Nanobody design against a Xylariales TUDOR domain-containing protein

The starting design is a 119-residue nanobody (VHH) modelled against the hypervirulence associated protein TUDOR domain-containing protein from Xylariales. All structures and effects on binding here are computed, and none has been checked by experiment.

Target sequence, possibly a single domain of the protein: MPYQDSKVVFLPNSDRPTVRKYPDEPKFRPNDDVYIQSTGTTERRGPYVVLSVNNKRYTLGDANGQPIQNGQAFEEKDLVLKDPFE

Starting design: QVQLQESGGGLVQAGGSLRLSCAASGSTFILNVMGWYRQAPGKLRELVAAIAKGGRTRYADSVKGRFTISRDNAKNTVYLQMNSLKAEDTAVYYCNASVWGPDIDADYWGQGTQVTVSS

Modelled complex:
Amino acid sequence: MPYQDSKVVFLPNSDRPTVRKYPDEPKFRPNDDVYIQSTGTTERRGPYVVLSVNNKRYTLGDANGQPIQNGQAFEEKDLVLKDPFE
Amino acid sequence: QVQLQESGGGLVQAGGSLRLSCAASGSTFILNVMGWYRQAPGKLRELVAAIAKGGRTRYADSVKGRFTISRDNAKNTVYLQMNSLKAEDTAVYYCNASVWGPDIDADYWGQGTQVTVSS
Repeated sequence: MPYQDSKVVFLPNSDRPTVRKYPDEPKFRPNDDVYIQSTGTTERRGPYVVLSVNNKRYTLGDANGQPIQNGQAFEEKDLVLKDPFE
Repeated sequence: QVQLQESGGGLVQAGGSLRLSCAASGSTFILNVMGWYRQAPGKLRELVAAIAKGGRTRYADSVKGRFTISRDNAKNTVYLQMNSLKAEDTAVYYCNASVWGPDIDADYWGQGTQVTVSS
């Protein structure tokens, strides 16, 4: 079974996998709360709310829902989920 | 002040289904987490299921695969679909909501709705 170089993986005897079942799924969703914490650091800023997600790029909002940093996008590697259940 | 109103409880045969609803009023915020706890006679109140405004969920092990939590953020309303009910699910079910932010950090509780599963 041929494999595509995209977000879709075909397995033997698989019927129809979805894009969201595979490793390219976004790590965060709209309305998640996240901290900004660059890899290799212990300082975190936030929490902020995820306003939008596009190609694993994230626009974040402050407590009033206003985009921070003039709406500049953040990469997944610089974000950490605020676990809503802890 | 936020007020939570449960509905949908009642008497049901084992193997049956019920759908609980909990509507929040008096809030100007989307509540960060909404969920359900239950308390049976002689037992401590325990988490059943919870859902965050981003859609992330958590379930007690005893209800996984049988119960489904969902929410409508625009209505600040949470739902619990309870399938394959067992006598052990008999309890008062309480809606709970948590909110946090710059000027608020609070938990709210409903008055509870009785669920009785006859075997």

Numbering runs sequentially along each chain and follows no antibody scheme. The binder's V33 in CDR1 and A50, A52 and R58 in CDR2 gather around a hydrophobic patch formed by the target's loop residues P84 and F85. CDR2 also supplies salt bridges, from K53 to target D33 and from R56 to target D32, both on a strand. In CDR3, W100 lies against target K82 and P84, and P102 rests on target A63. Each trial modifies the best design so far, called the reference, and is judged against it.

Trial 1. For the R56K variant, predicted affinity declines sharply. In the reference, R56 pairs with target D32, hydrogen-bonds to the backbone of target K27 and leans on target L81, despite the nearby positive charge of target R29. With lysine, the binder has no reliable placement. Charge alone seems insufficient, probably because a lysine amine cannot span the partners that arginine's broad guanidinium group reaches. R56 stays.

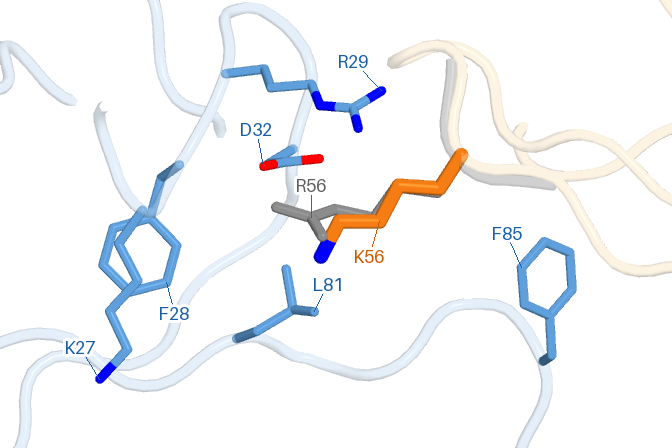
R56K laid onto the reference pose, with the old side chain in gray, the new one in orange and target residues, including K27, R29, D32 and L81, in blue. Throughout, dashed lines are the polar contacts of just the one model drawn; the text goes by what most predictions agree on, which may be fewer bonds.

Trial 2. After R58K, the binder is expected to show a large loss in affinity relative to the reference. R58 lies against target F85, whereas the variant cannot be positioned with confidence. Arginine's flat end may suit the aromatic ring better in this setting, though that single contact is a thin explanation for so large a loss. The reference is unchanged.

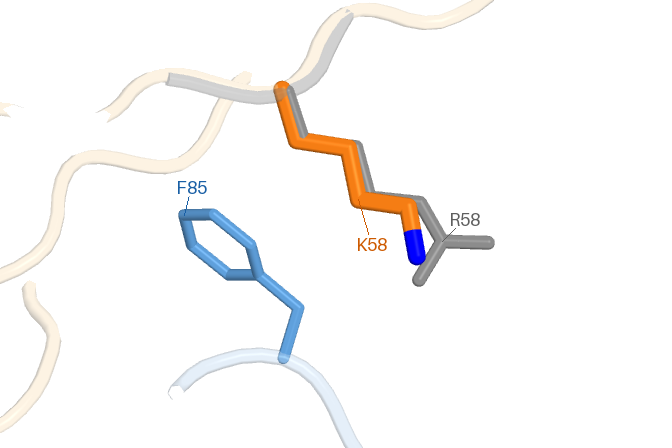
R58K laid onto the reference pose beside target F85.

Trial 3. Assuming the binder acquires G54K, the modelled complex is much less stable. G54 in CDR2 only grazes target R29, P30, N31 and D32, and with lysine no dependable pose emerges. A long, positive side chain may be crowded here and repelled by target R29. The substitution is dropped.

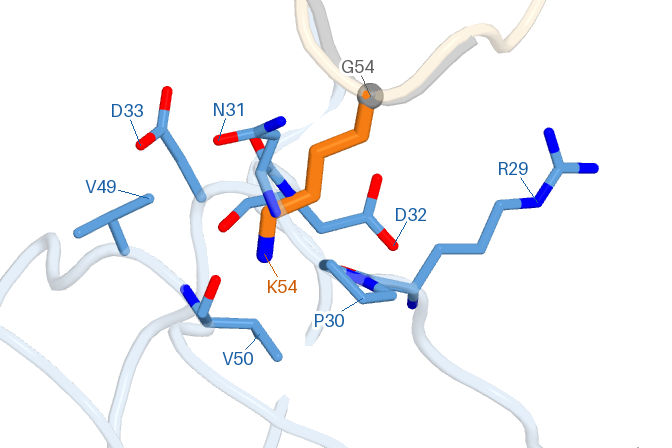
G54K laid onto the reference pose, with target R29 through D33, V49 and V50.

Trial 4. The thing to know about R58K/S98K is that it strengthens the predicted interaction. The binder shifts on the target, with K58 resting against target F85 as arginine does in the reference. Position 98 in CDR3 makes no consistent target contact as either serine or lysine. Since R58K alone fares badly, S98K evidently makes the difference when K58 is present, perhaps by influencing the loop or the pose, but its contacts do not show how. The variant becomes the reference, and both substitutions carry forward.

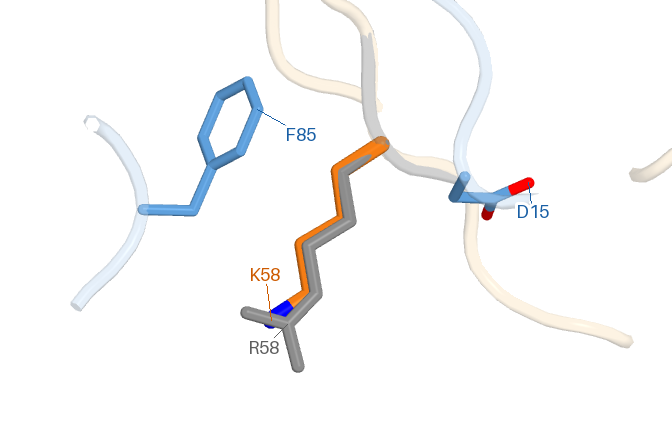
R58K with the old binder laid onto the new pose, showing target D15 and F85.

Trial 5. Were the binder to take on R56G, the computed result would be a severe loss of binding. Glycine removes the side chain that links target D32 and the K27 backbone and that now lies against both L81 and F85 of the target. The variant finds no convincing pose. Together with R56K, this suggests that the site depends on arginine's reach and hydrogen-bonding geometry. R56 is kept.

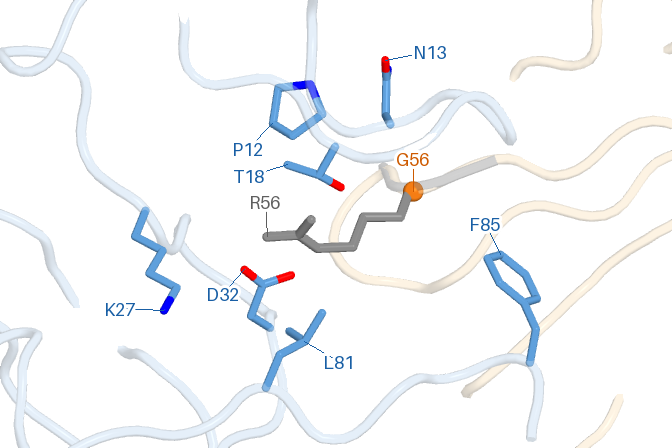
R56G laid onto the reference pose, with target residues including K27, D32, L81 and F85.

Trial 6. For the N32D/G54S variant, predicted affinity falls steeply. In the reference, the binder's N32 in CDR1 brushes target D33, and G54 skims target R29 through D32. The variant cannot be placed reliably. An aspartate beside target D33 could bring charge repulsion, but this trial alone cannot divide the loss between the substitutions. The reference stands.

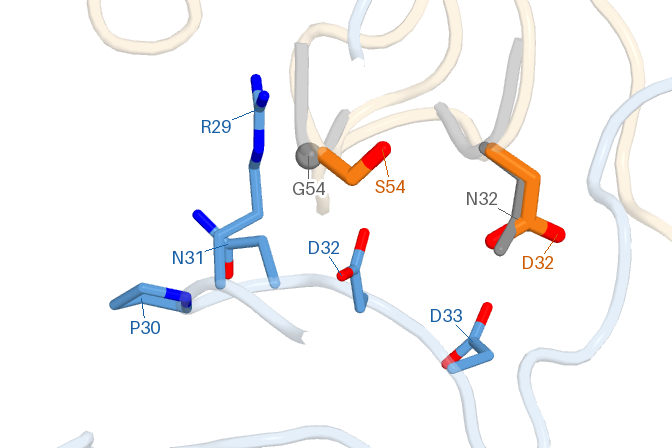
N32D/G54S laid onto the reference pose beside target R29 through D33.

Trial 7. After T57S/W100Y, the binder is predicted to be roughly level with the reference in affinity. T57 in CDR2 lightly touches target N13 and F85, and serine keeps only the touch on F85. Where W100 sits firmly against target K82 and P84, the smaller tyrosine merely grazes them and target D33. The contacts of R56 with target F85 and of P102 with target A63 also disappear. The thinner packing leaves the even outcome unexplained, and neither substitution is carried forward.

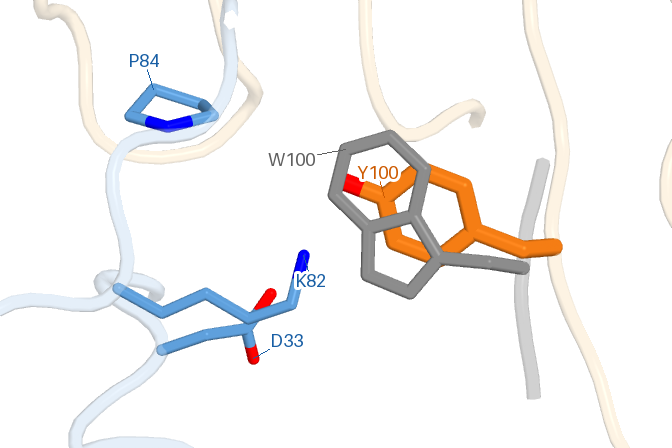
W100Y beside target D33, K82 and P84.

Trial 8. The main point about A52W is that it greatly weakens the modelled interaction. A52 rests on target P84, while tryptophan spreads across target D83, P84 and F85, and the pose moves. The binder's L47 gains contact with target F85, and K98 with target P84 and F85. R56 leaves target F85 and is no longer close to target R29. The added contacts bring no net benefit, possibly because the bulky ring forces the binder out of a better-fitting arrangement. A52 stays.

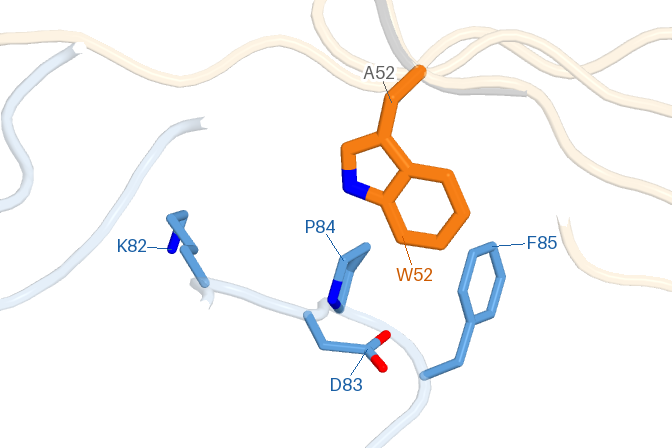
A52W with the old binder laid onto the new pose, showing target K82 through F85.

Trial 9. Assuming the binder acquires Y59F, the complex is expected to be about as stable as before. Neither tyrosine nor phenylalanine at this CDR2 position makes lasting contact with the target, so the hydroxyl appears dispensable. Elsewhere, W100 comes to lie against target D33 without an evident overall gain. The reference keeps Y59.

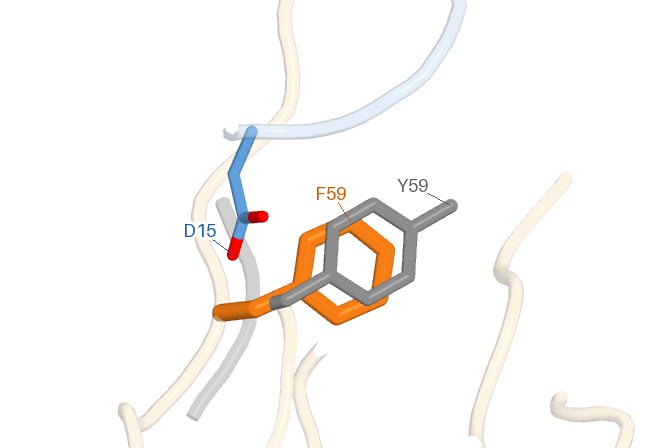
Y59F with target D15.

Trial 10. Were the binder to take on A52G, the result would be essentially no change in predicted binding. Alanine's methyl group sits on target P84, whereas glycine only skirts target P84 and F85. Read alongside A52W, this suggests that staying small matters more here than the methyl contact itself. A52 is retained.

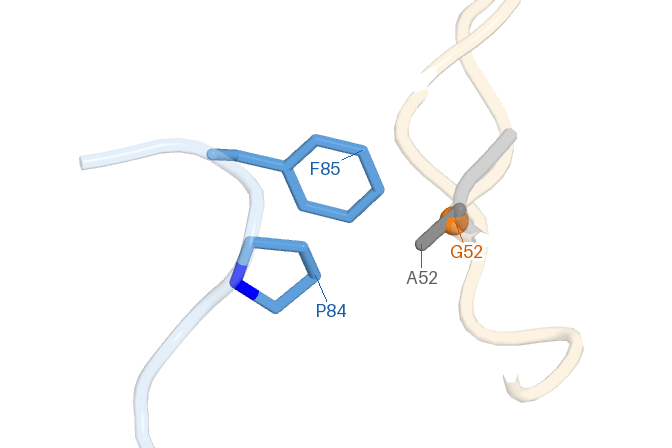
A52G beside target P84 and F85.

Trial 11. For the Y59D variant, computed affinity holds about steady. Aspartate, like tyrosine, has no persistent target contact. Even trading the ring for a negative charge makes little difference, which fits a side chain outside the working interface. The reference is unchanged.

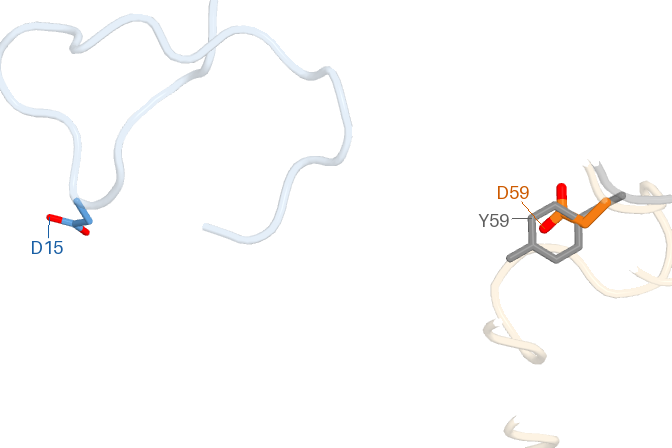
Y59D with target D15.

Trial 12. After G54S, the binder shows a predicted gain in affinity over the reference. Where glycine makes only glancing contact, serine settles against target R29, N31 and D32 and hydrogen-bonds to D32. A small polar side chain seems to fill the available space while offering the acidic residue a donor. Because trial 6 starts from this same reference, its loss now points to N32D, at least in combination with serine. G54S is carried forward into the new reference.

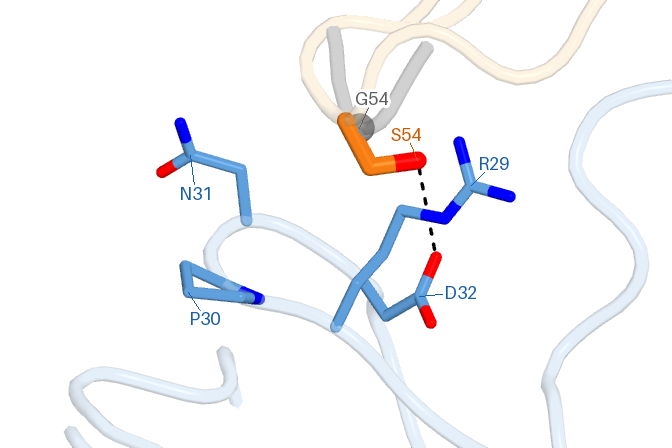
G54S beside target R29, P30, N31 and D32.

Trial 13. Assuming the binder acquires S54K, the predicted complex is far less stable. Serine's snug fit and its hydrogen bond to target D32 are given up, and no trustworthy pose remains. Lysine fares badly here whether it replaces glycine or serine, consistent with excess length or an unfavorable charge near target R29. S54 stays.

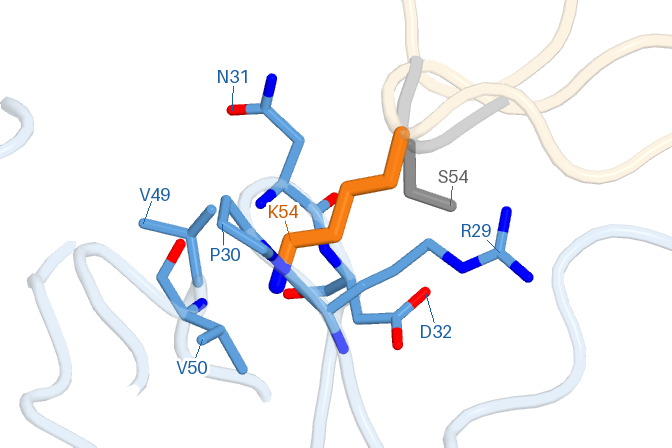
S54K laid onto the reference pose, with target R29 through D32, V49 and V50.

Trial 14. The thing to know about S54N is that it leaves the predicted strength of the interaction about the same. Asparagine keeps the hydrogen bond to target D32 and the packing against target N31, but the binder shifts. K53 loses its salt bridge to target D33, and R56 loses its bond to the target's K27 backbone while escaping the like charge of target R29. In CDR1, T28 gains a hydrogen bond to target N64, and F29 meets target A63 and N64. These gains and losses plausibly cancel. The reference keeps serine.

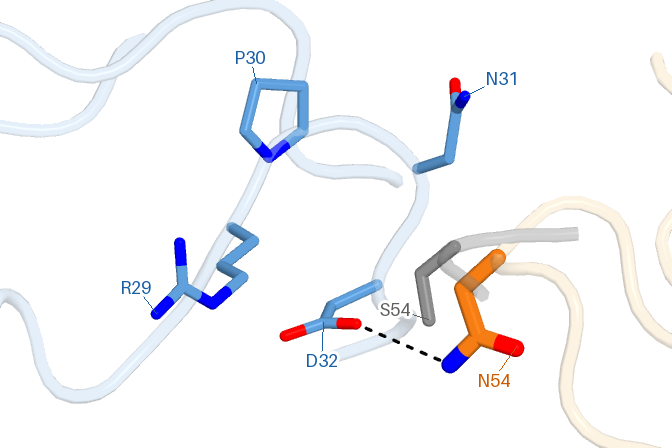
S54N beside target R29, P30, N31 and D32.

Trial 15. Were the binder to take on S54E/W100N, the expected result would be a large loss of binding. In the reference, S54 hydrogen-bonds to target D32, while W100 hydrogen-bonds to target D33 and covers target K82 and P84. The variant has no well-defined placement. Glutamate could repel target D32, and asparagine lacks tryptophan's broad packing surface, so either or both may be responsible. Neither is kept.

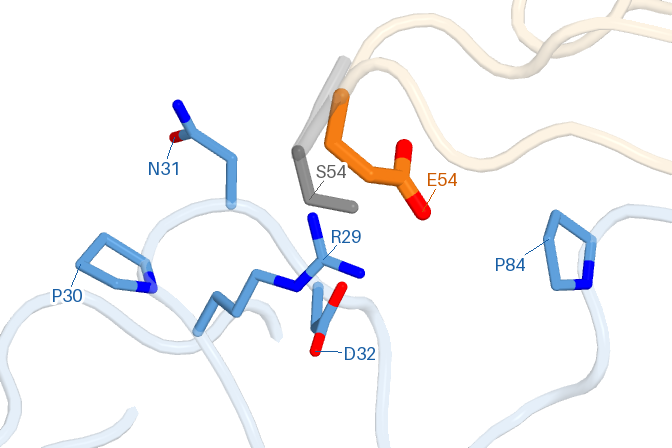
S54E with target R29 through D32 and P84.

Trial 16. For the S54G/P102A variant, predicted affinity declines. Glycine gives up the hydrogen bond to target D32 and returns to faint contact with target R29 through D32. Alanine loses the hold that P102 has on target A63. Reversing the favorable substitution of trial 12 could account for the decline, so the separate cost of P102A is unknown. The reference stands.

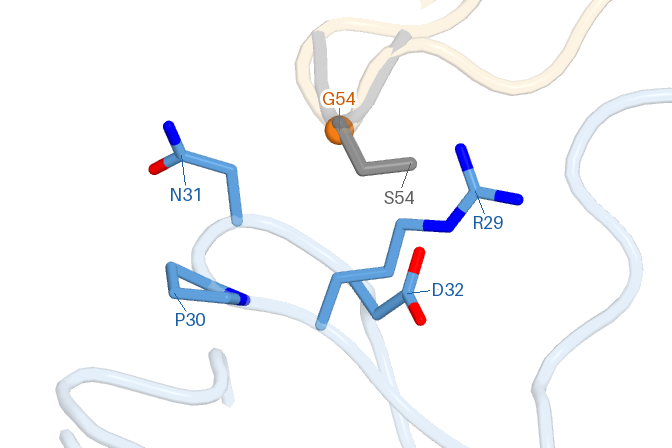
S54G beside target R29, P30, N31 and D32.

The best design overall is the variant from trial 12, which carries G54S/R58K/S98K relative to the start. It is predicted to bind far better than the starting design, and its interface is modelled with confidence.

Final design: QVQLQESGGGLVQAGGSLRLSCAASGSTFILNVMGWYRQAPGKLRELVAAIAKSGRTKYADSVKGRFTISRDNAKNTVYLQMNSLKAEDTAVYYCNAKVWGPDIDADYWGQGTQVTVSS

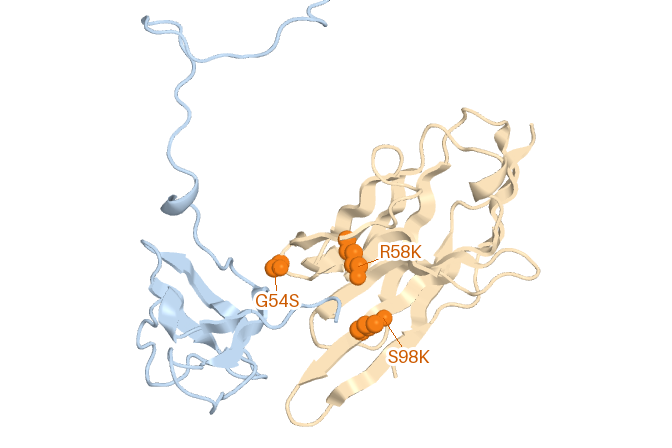
The whole final complex, with the target in pale blue, the binder in pale orange and the side chains of G54S/R58K/S98K as orange spheres.

The predictions favor a binder that meets the target's acidic D32 and D33 with positive charges and hydrogen-bond donors. Arginine at binder position 56 has the clearest support, since it joins target D32 to the K27 backbone and neither lysine nor glycine can stand in for it. Position 54 favors a compact, neutral donor for target D32, with serine and asparagine about equal. The binder's K53, N32 and W100 engage target D33 in the final model, although none is varied on its own.

Around target P84 and F85, the favored design keeps the close packing of V33, A50 and A52, with a small residue at 52 and an aromatic one at 100. Lysine at 58 is supported only together with lysine at 98, while position 59 tolerates both phenylalanine and aspartate. The predictions argue against tryptophan at 52, lysine at 54, aspartate at 32 and the combination S54E/W100N. Small polar additions that preserve the existing fit look more promising on this surface than added bulk.